Client: My target is an isochorismatase-like domain-containing protein from Actinomycetes: MDIERRTPENTAIVMIDYVTGFANVISSQTIPENVAGGRALAQTALTFGVPLVLTMGPKDDPRGVLYSEIAAVVGDHPIVNRGLSFDCFDDEGFEAAVEETGRNHLVFAGLTTEGCITHTILSALRRDYEVSLVVDATASASPAAQAASLARLGSYGVTMTTWLGFASELQRTYANEATIAGFREIQANLPAYGMMNESLANVREILGSR

The starting design is a 78-residue minibinder: NKEREIREITENFQYSVKYALEDLENFLEMLKEKYDDDDDDDDDEYEEKKEKLREYYAEYIARKFIEFVRKVEEVLSR

A model of the two together, with the target as the first chain:
């Protein structure tokens, strides 16, 4: 029962192919759901100081450009532009970027679950990385493709997580003042959480006095 | 919950259009840069390719709208 917790010091986030033209292929979740998950993971990297590997195809790739919602979070963060292989590890730049993180726990998300994500995760497992997949930020061309891919990856011991579940694993407690503001911004990618946090803040102000 | 399903279908279509237009803008910029290398003799070719890109994305968006209508009709028929 050696359950190792993911921490900012042992984990890297790997975000693959969050690109506008590719977004139009997905149907396992809505585009806004995928955007919210991707934005939340980018914010998680910044809030907790987790190394981020951000990658997409060639610069002239007809599959489009990085989601503007992610670009707004990451700013000038380097992008690894890859060649044509489904396996991101076939690209020397990607392999070097992952190795440079010095992390053994890789948290994957992006497009598509059955495509580049699966190929790259299998390659990461062959390289003895510990792997998690952020299921609600990772999308497929169909619900059936999503289900089959998750079952396959789960059979290899890939940990299935969610973008809020992962962020909360890093935050650990609402009492962690260094990161709590960023964590609440991450939560707000789900509107219901944003509304809850506003309500709690208003009630605390009223009860806490004048 | 028909209202929730229709809202999700609508928001998804709105993003499809938003990203299609961002792609069109990006590829129009790439096309302009390709022909900005002082090759004024190719203005007709540039204009023709520019119109082809616009027509492609107009057709793409029209197909997405048809898909959107069909999805809403499916929900309402249940």
């Amino acid at each position: 029962m050696d359950i190792e917790r993911r921490t900012p010091e042992n984990t890297a986030i790997v975000m693959i192919d969050y690109v506008t033209g590719f977004a139009n292929v997905i149907s396992s979740q809505t585009i806004p759901e995928n955007v919210a998950g991707g934005r939340a993971l980018a914010q998680t990297a910044l809030t907790f100081g987790v190394p981020l590997v951000l990658t997409m195809g060639p610069k002239d790739d007809p599959r489009g450009v990085l989601y503007s919602e992610i670009a707004a979070v990451v700013g000038d963060h380097p992008i690894v532009n890859r060649g044509l292989s489904f396996d991101c590890f076939d690209d020397e730049g990607f392999e070097a970027a992952v190795e440079e993180t010095g992390r053994n726990h890789l948290v994957f998300a992006g497009l598509t679950t059955e495509g580049c994500i699966t190929h790259t995760i299998l390659s990461a497992l062959r390289r003895d990385y510990e792997v998690s997949l952020v299921v609600d930020a990772t999308a497929s061309a169909s619900p059936a493709a999503q289900a089959a891919s998750l079952a396959r990856l789960g059979s290899y011991g890939v940990t299935m997580t969610t973008w809020l579940g992962f962020a909360s694993e890093l935050q650990r407690t609402y009492a962690n003042e260094a990161t709590i503001a960023g964590f609440r911004e991450i939560q707000a990618n789900l509107p219901a959480y944003g509304m809850m946090n506003e309500s709690l803040a208003n009630v605390r102000e009223i009860l806490g006095s004048r | 919950n028909k209202e929730r399903e229709i809202r999700e279908i609508t928001e998804n279509f709105q993003y499809s259009v938003k990203y299609a237009l961002e792609d069109l803008e990006n590829f129009l910029e790439m096309l302009k840069e390709k022909y900005d290398d002082d090759d004024d003799d190719d203005d007709d070719e540039y204009e023709e390719k520019k119109e082809k890109l616009r027509e492609y994305y107009a057709e793409y968006i029209a197909r997405k709208f048809i898909e959107f209508v069909r999805k809403v009709e499916e929900v309402l028929s249940r």

How does it sit?

Consultant: Every structure and outcome here is computed, and none is measured. The binder lays its first helix along the target. Its Asn12, Tyr15 and Tyr19 gather around the target's Ile31, and its Lys18 forms a salt bridge with the target's Glu69. Farther along, its Asn26, Phe27 and Met30 meet a target loop at Val65, Pro62 and Asp60, respectively. From the second helix, Tyr60 reaches the target's Asn24. This design is our first reference.

Client: Could Glu8Lys give the binder a tighter hold?

Consultant: No, the predicted hold stays similar. Lysine replaces a like-charge pairing with the target's Glu33 by a salt bridge. That looks favorable, so the contacts don't explain the tie. The reference stays.

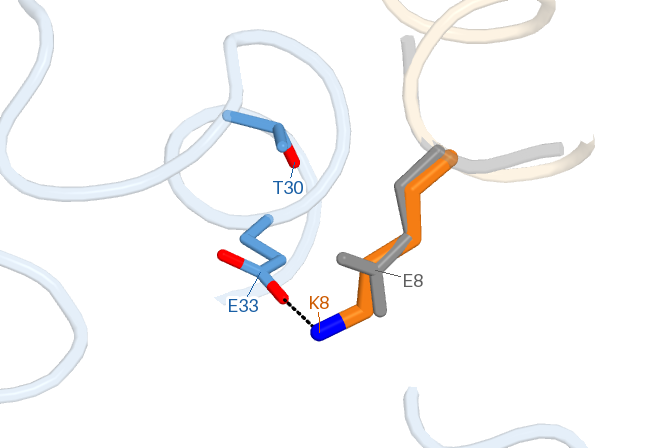
Glu8Lys beside the target's Thr30 and Glu33, with the old side chain gray, the new one orange and target residues blue. Here and below, any dashes link polar atoms that lie close in one sampled model; the discussion ignores those that don't recur across predictions.

Client: Does Met30Glu strengthen or weaken the complex?

Consultant: It is predicted to weaken it. Methionine rests against the target's Asp60, whereas the variant cannot be placed reliably. Putting a negative charge beside that aspartate probably causes repulsion.

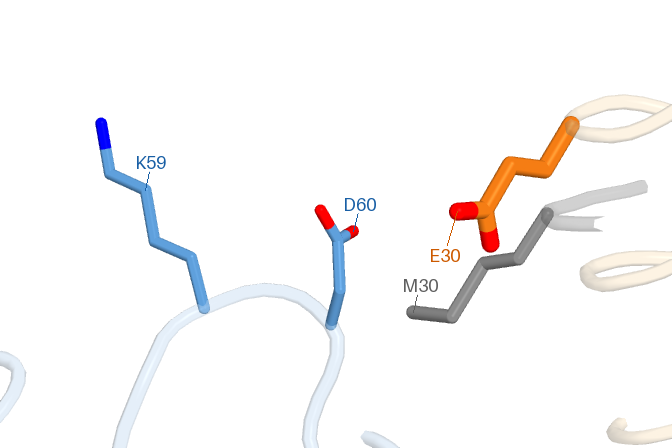
Met30Glu near the target's Lys59 and Asp60.

Client: What would Tyr19Phe do to target engagement?

Consultant: Probably nothing. The ring still touches the target's Thr20, Ala23, Ile31, Val35 and Tyr67. The hydrogen bond to the target's Glu69 goes, while the binder's Lys18 gains one to neighboring Ser68. The hydroxyl seems dispensable, though the reference keeps tyrosine.

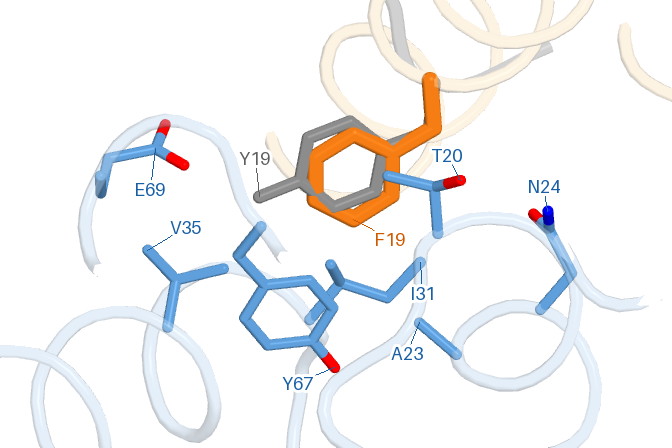
Tyr19Phe among the target's Thr20, Ala23, Ile31, Val35, Tyr67 and Glu69.

Client: Does Lys18Gln/Asn26Glu improve recognition of the target?

Consultant: No, predicted recognition worsens, and no dependable binding position emerges. Glutamine cannot keep the salt bridge to the target's Glu69, and glutamate brings negative charge toward the target's Val65, in an already aspartate-bearing loop. Either could be responsible.

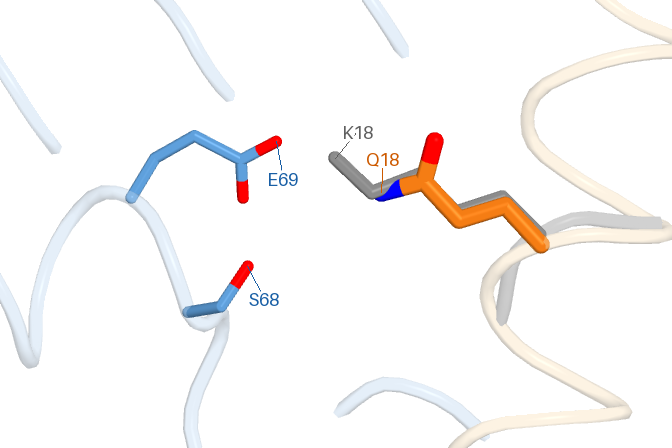
Lys18Gln beside the target's Ser68 and Glu69.

Client: Is binding impaired by Glu22Asp/Phe27Pro?

Consultant: Yes, it is expected to suffer, and the binder's placement becomes uncertain. In the reference, Glu22 only grazes the target's Thr20 and Ser68, while Phe27 leans on the target's Pro62. Proline removes that aromatic ring and tends to break helices, a plausible cause, although aspartate also suits helices less than glutamate does.

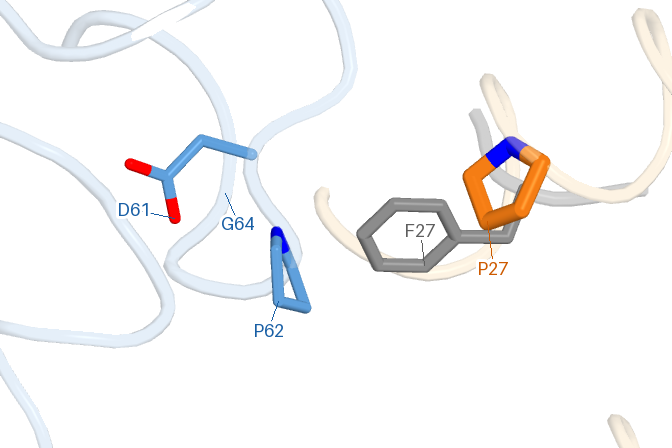
Phe27Pro laid onto the earlier design's pose, near the target's Asp61, Pro62 and Gly64.

Client: True or false: Asn26His would outperform the reference.

Consultant: True, by prediction, and it becomes the reference. Histidine touches the target's Val65 just as asparagine does. Elsewhere, the binder's Glu8 gains contact with the target's Thr30, and its Tyr19 loses the target's Ile31. A flat ring may cover valine better, but the contacts don't settle the reason.

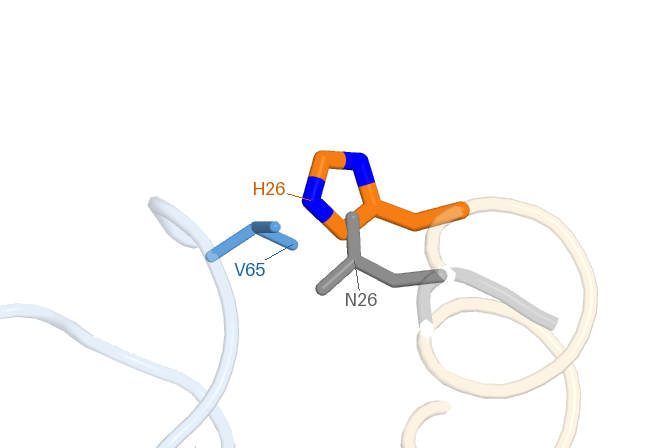
Asn26His beside the target's Val65.

Client: Could Glu8Leu/Asp23Gln tighten the hold?

Consultant: No, the modelled hold is looser. Gln23 keeps aspartate's hydrogen bond to the target's Thr20, adds others to its backbone at Gly21 and Pro62, and touches its Gly64. The second helix also gains contacts with the target's Asn24. Leu8, however, loses the target's Thr30 and finds no lasting partner. That loss may matter, but the contacts alone don't explain the decline.

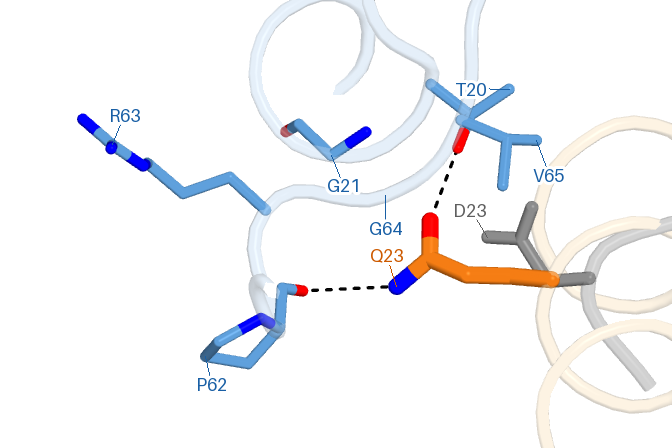
Asp23Gln with the target's Thr20, Gly21, Pro62 and Gly64.

Client: Does Lys18Pro make the complex stronger or weaker?

Consultant: Far weaker, in the prediction. The salt bridge to the target's Glu69 is no longer possible, and no trustworthy arrangement emerges. Proline lacks the backbone hydrogen that a helix needs, so it probably also distorts the middle of the binding helix.

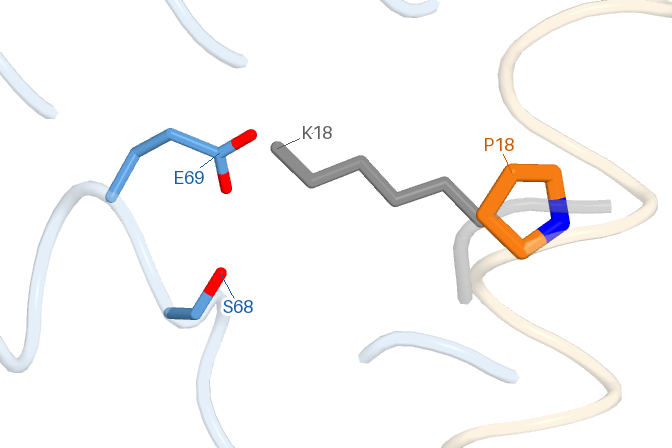
Lys18Pro near the target's Ser68 and Glu69.

Client: Predict the consequence of Tyr19Leu for engagement.

Consultant: Probably much weaker engagement. Tyrosine spans the target's Thr20, Ala23, Val35 and Tyr67 and bonds to its Glu69, whereas the leucine variant has no convincing fit. Since phenylalanine is tolerated, the likely problem is leucine's shorter, branched shape rather than the missing hydroxyl.

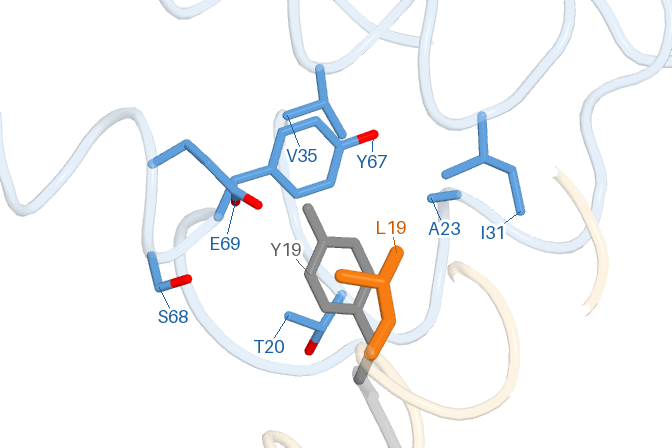
Tyr19Leu among the target's Thr20, Ala23, Val35, Tyr67 and Glu69.

Client: Does Tyr19Met/Asp23Thr confer improved recognition?

Consultant: Yes, computed recognition improves, and both mutations carry forward. Met19 gives up the target's Val35 and Glu69 but reaches its Ile31, keeping Thr20, Ala23 and Tyr67. Thr23 preserves the hydrogen bond to the target's Thr20 without a charge. Among other shifts, the binder's Glu11 meets the target's Pro32, and its Ser16 backbone bonds to the target's Asn24. Flexible, unbranched methionine may fit where leucine cannot, but neither mutation can be credited alone.

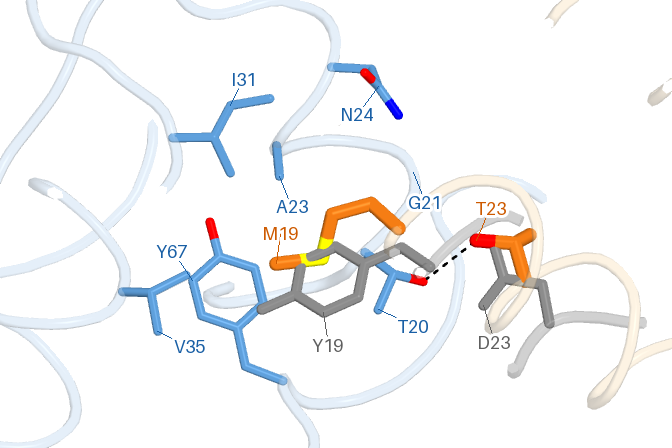
Tyr19Met/Asp23Thr with the target's Thr20, Gly21, Ala23, Ile31 and Tyr67.

Client: Does Glu22Lys/Tyr60Leu impair binding?

Consultant: No, predicted binding is preserved, and the reference stays. Position 22 trades a hydrogen bond with the target's Ser68 for contact with its Thr20, while Leu60 loses tyrosine's steady contact with the target's Asn24. These effects may be small, or they may cancel.

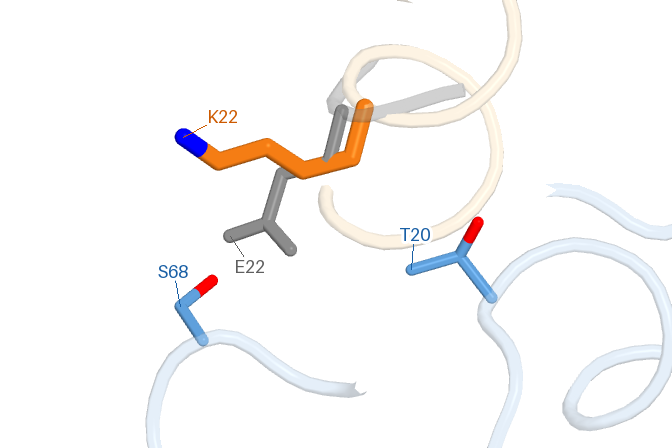
Glu22Lys near the target's Thr20 and Ser68.

Client: True or false: Met19Gln would bind better than the reference.

Consultant: False, it is expected to underperform. Glutamine keeps the target's Thr20 and Tyr67 but loses its Ala23 and Ile31, and several contacts elsewhere rearrange. It is about as long as methionine, which suggests that this patch needs a nonpolar side chain as well as reach.

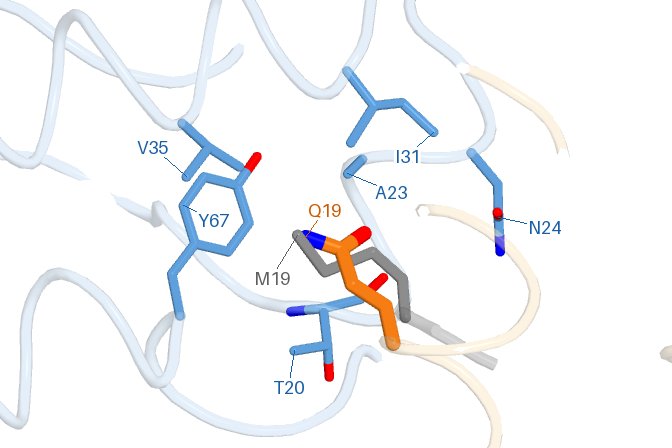
Met19Gln among the target's Thr20, Ala23, Ile31 and Tyr67.

Client: Could Glu8Lys/Phe27Gln give a tighter hold?

Consultant: Yes, the predicted hold is tighter, and this becomes the reference. Lys8 keeps the target's Thr30 and forms a salt bridge with its Glu33. Gln27 hydrogen-bonds to the backbone of the target's Pro62, where phenylalanine only offers a surface. The binder's His26 and Met30 also close on that proline, and its Thr23 bonds to the target's Gly21 backbone, although its Glu22 and Lys64 lose contacts. Glu8Lys alone ties in the starting design, so Gln27 or the combination may be what matters, but the background has changed too.

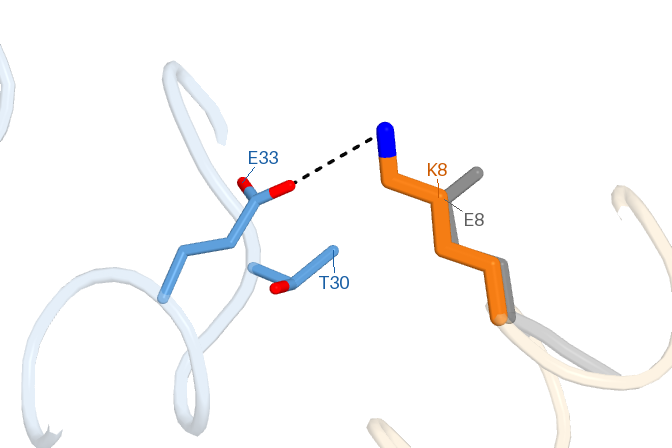
Glu8Lys with the target's Thr30 and Glu33.

Client: Does Met30Leu/Tyr60Phe strengthen or weaken the complex?

Consultant: It strengthens the modelled complex, and both mutations are kept. Leu30 still lies against the target's Asp60 and Pro62, and Phe60 against its Asn24. The partners are unchanged, so they don't explain the gain or show which mutation supplies it.

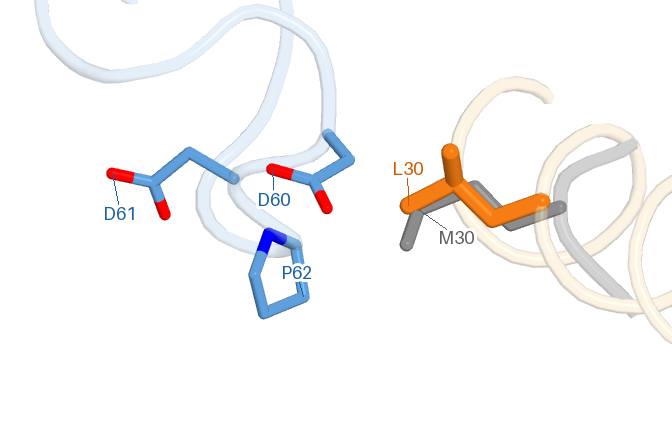
Met30Leu beside the target's Asp60, Asp61 and Pro62.

Client: What do you predict for engagement with Asn12Thr/Met19Leu?

Consultant: Probably far weaker engagement. Thr12 retains the target's Pro32 but loses its Thr30 and the hydrogen bond to its Ile31 backbone. Leu19 retains the target's Thr20 and Tyr67 but misses its Ala23 and Ile31. This fits leucine's earlier result, though both losses could contribute.

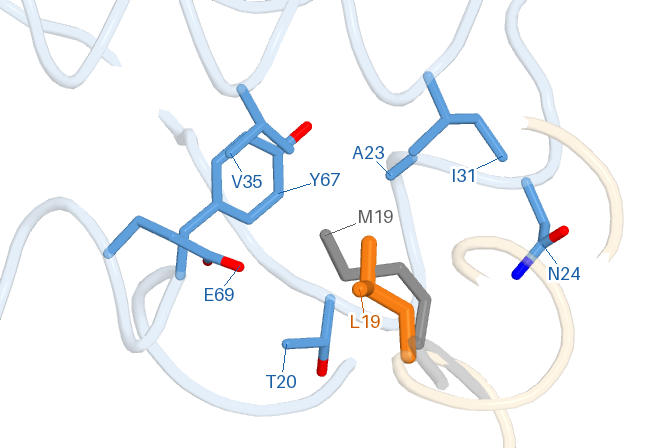
Met19Leu among the target's Thr20, Ala23, Ile31 and Tyr67.

Client: Is recognition improved by Lys18Leu/Met19Leu?

Consultant: No, it is predicted to worsen greatly, leaving the binder's position unresolved. Leu18 cannot reproduce lysine's hydrogen bond to the target's Ser68 or its salt bridge with Glu69. Leu19 again replaces a longer side chain on the target's nonpolar patch. Their separate costs are unknown.

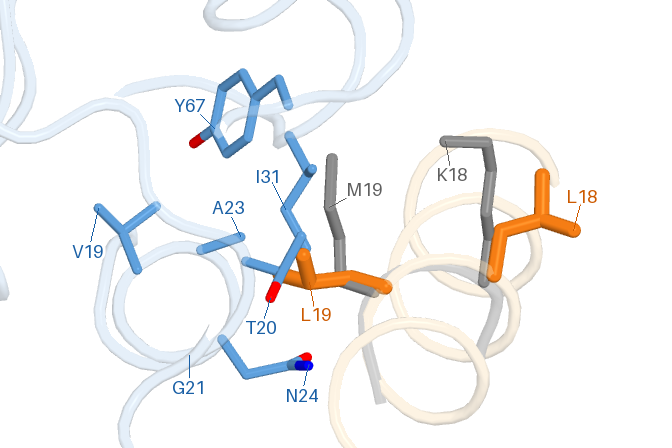
Lys18Leu/Met19Leu laid onto the earlier design's pose, near the target's Thr20, Ala23, Ile31 and Tyr67.

Client: Is binding impaired by Glu11Lys/Glu22Lys?

Consultant: Yes, severely, according to the prediction. Lys11 only brushes the target's Pro32, where glutamate sits against it, while position 22 still touches the target's Thr20. The binder's Asn12 also loses that proline, and its Lys18 loses the bond to the target's Ser68. Glu22Lys appears earlier in a tied variant, so suspicion falls on Lys11 or on the combined positive charge along the helix, though neither is isolated.

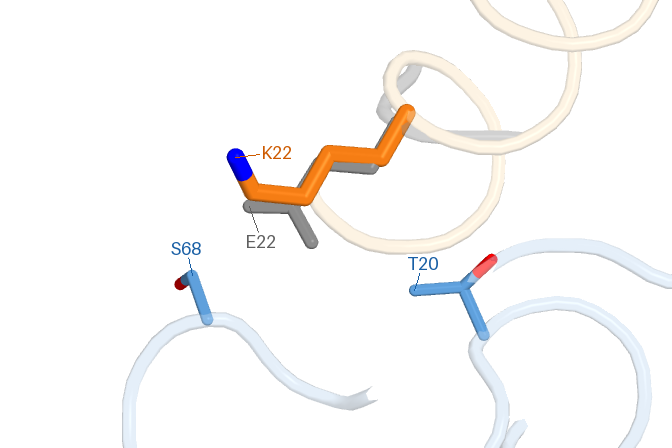
Glu22Lys with the target's Thr20 and Ser68.

Client: Which design is best overall?

Consultant: The one carrying Glu8Lys/Tyr19Met/Asp23Thr/Asn26His/Phe27Gln/Met30Leu/Tyr60Phe. It is predicted to bind far better than the start, with a confidently modelled interface.

Its sequence is: NKEREIRKITENFQYSVKMALETLEHQLELLKEKYDDDDDDDDDEYEEKKEKLREYYAEFIARKFIEFVRKVEEVLSR

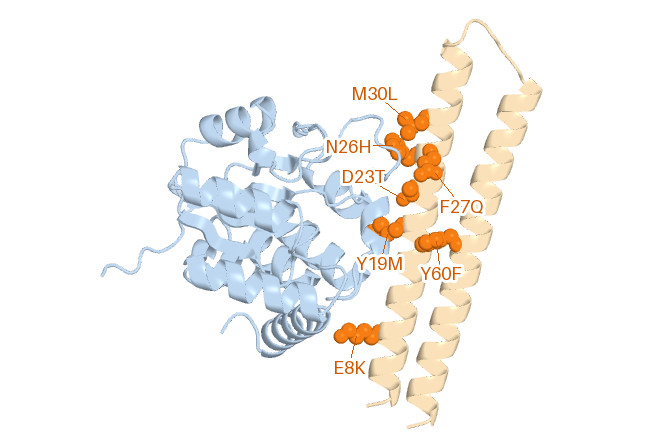
The whole final complex, with the target pale blue, the binder pale orange and side chains that differ from the start as orange spheres.

Client: So what does this target want from a binder?

Consultant: The predictions favor an unbroken helix with a nonpolar center. The binder's Tyr15 covers the target's Ile31, Pro32 and Val35, and position 19 needs a hydrophobic side chain with reach, either methionine or an aromatic ring. Around these, they favor polar anchors: Asn12 bonding to the target's Ile31 backbone, Ser16 to its Asn24, Lys18 to its Ser68 and Glu69, and Thr23 to its Thr20 and Gly21. Tyr15 and Ser16 are never varied, so their roles rest on contacts alone.

Against the target's loop from Asp60 to Val65, the favored binder residues are His26, a backbone-bonding Gln27 and a nonpolar Leu30. Lys8 complements the target's Glu33, and Phe60 covers its Asn24. Of the retained mutations, only Asn26His shows a gain by itself.

The predictions disfavor leucine or glutamine at binder position 19 and glutamate at 30. Variants that put proline in the binding helix, replace Lys18 or Asn12, or place lysines at both 11 and 22 also fare worse, so those changes are best avoided.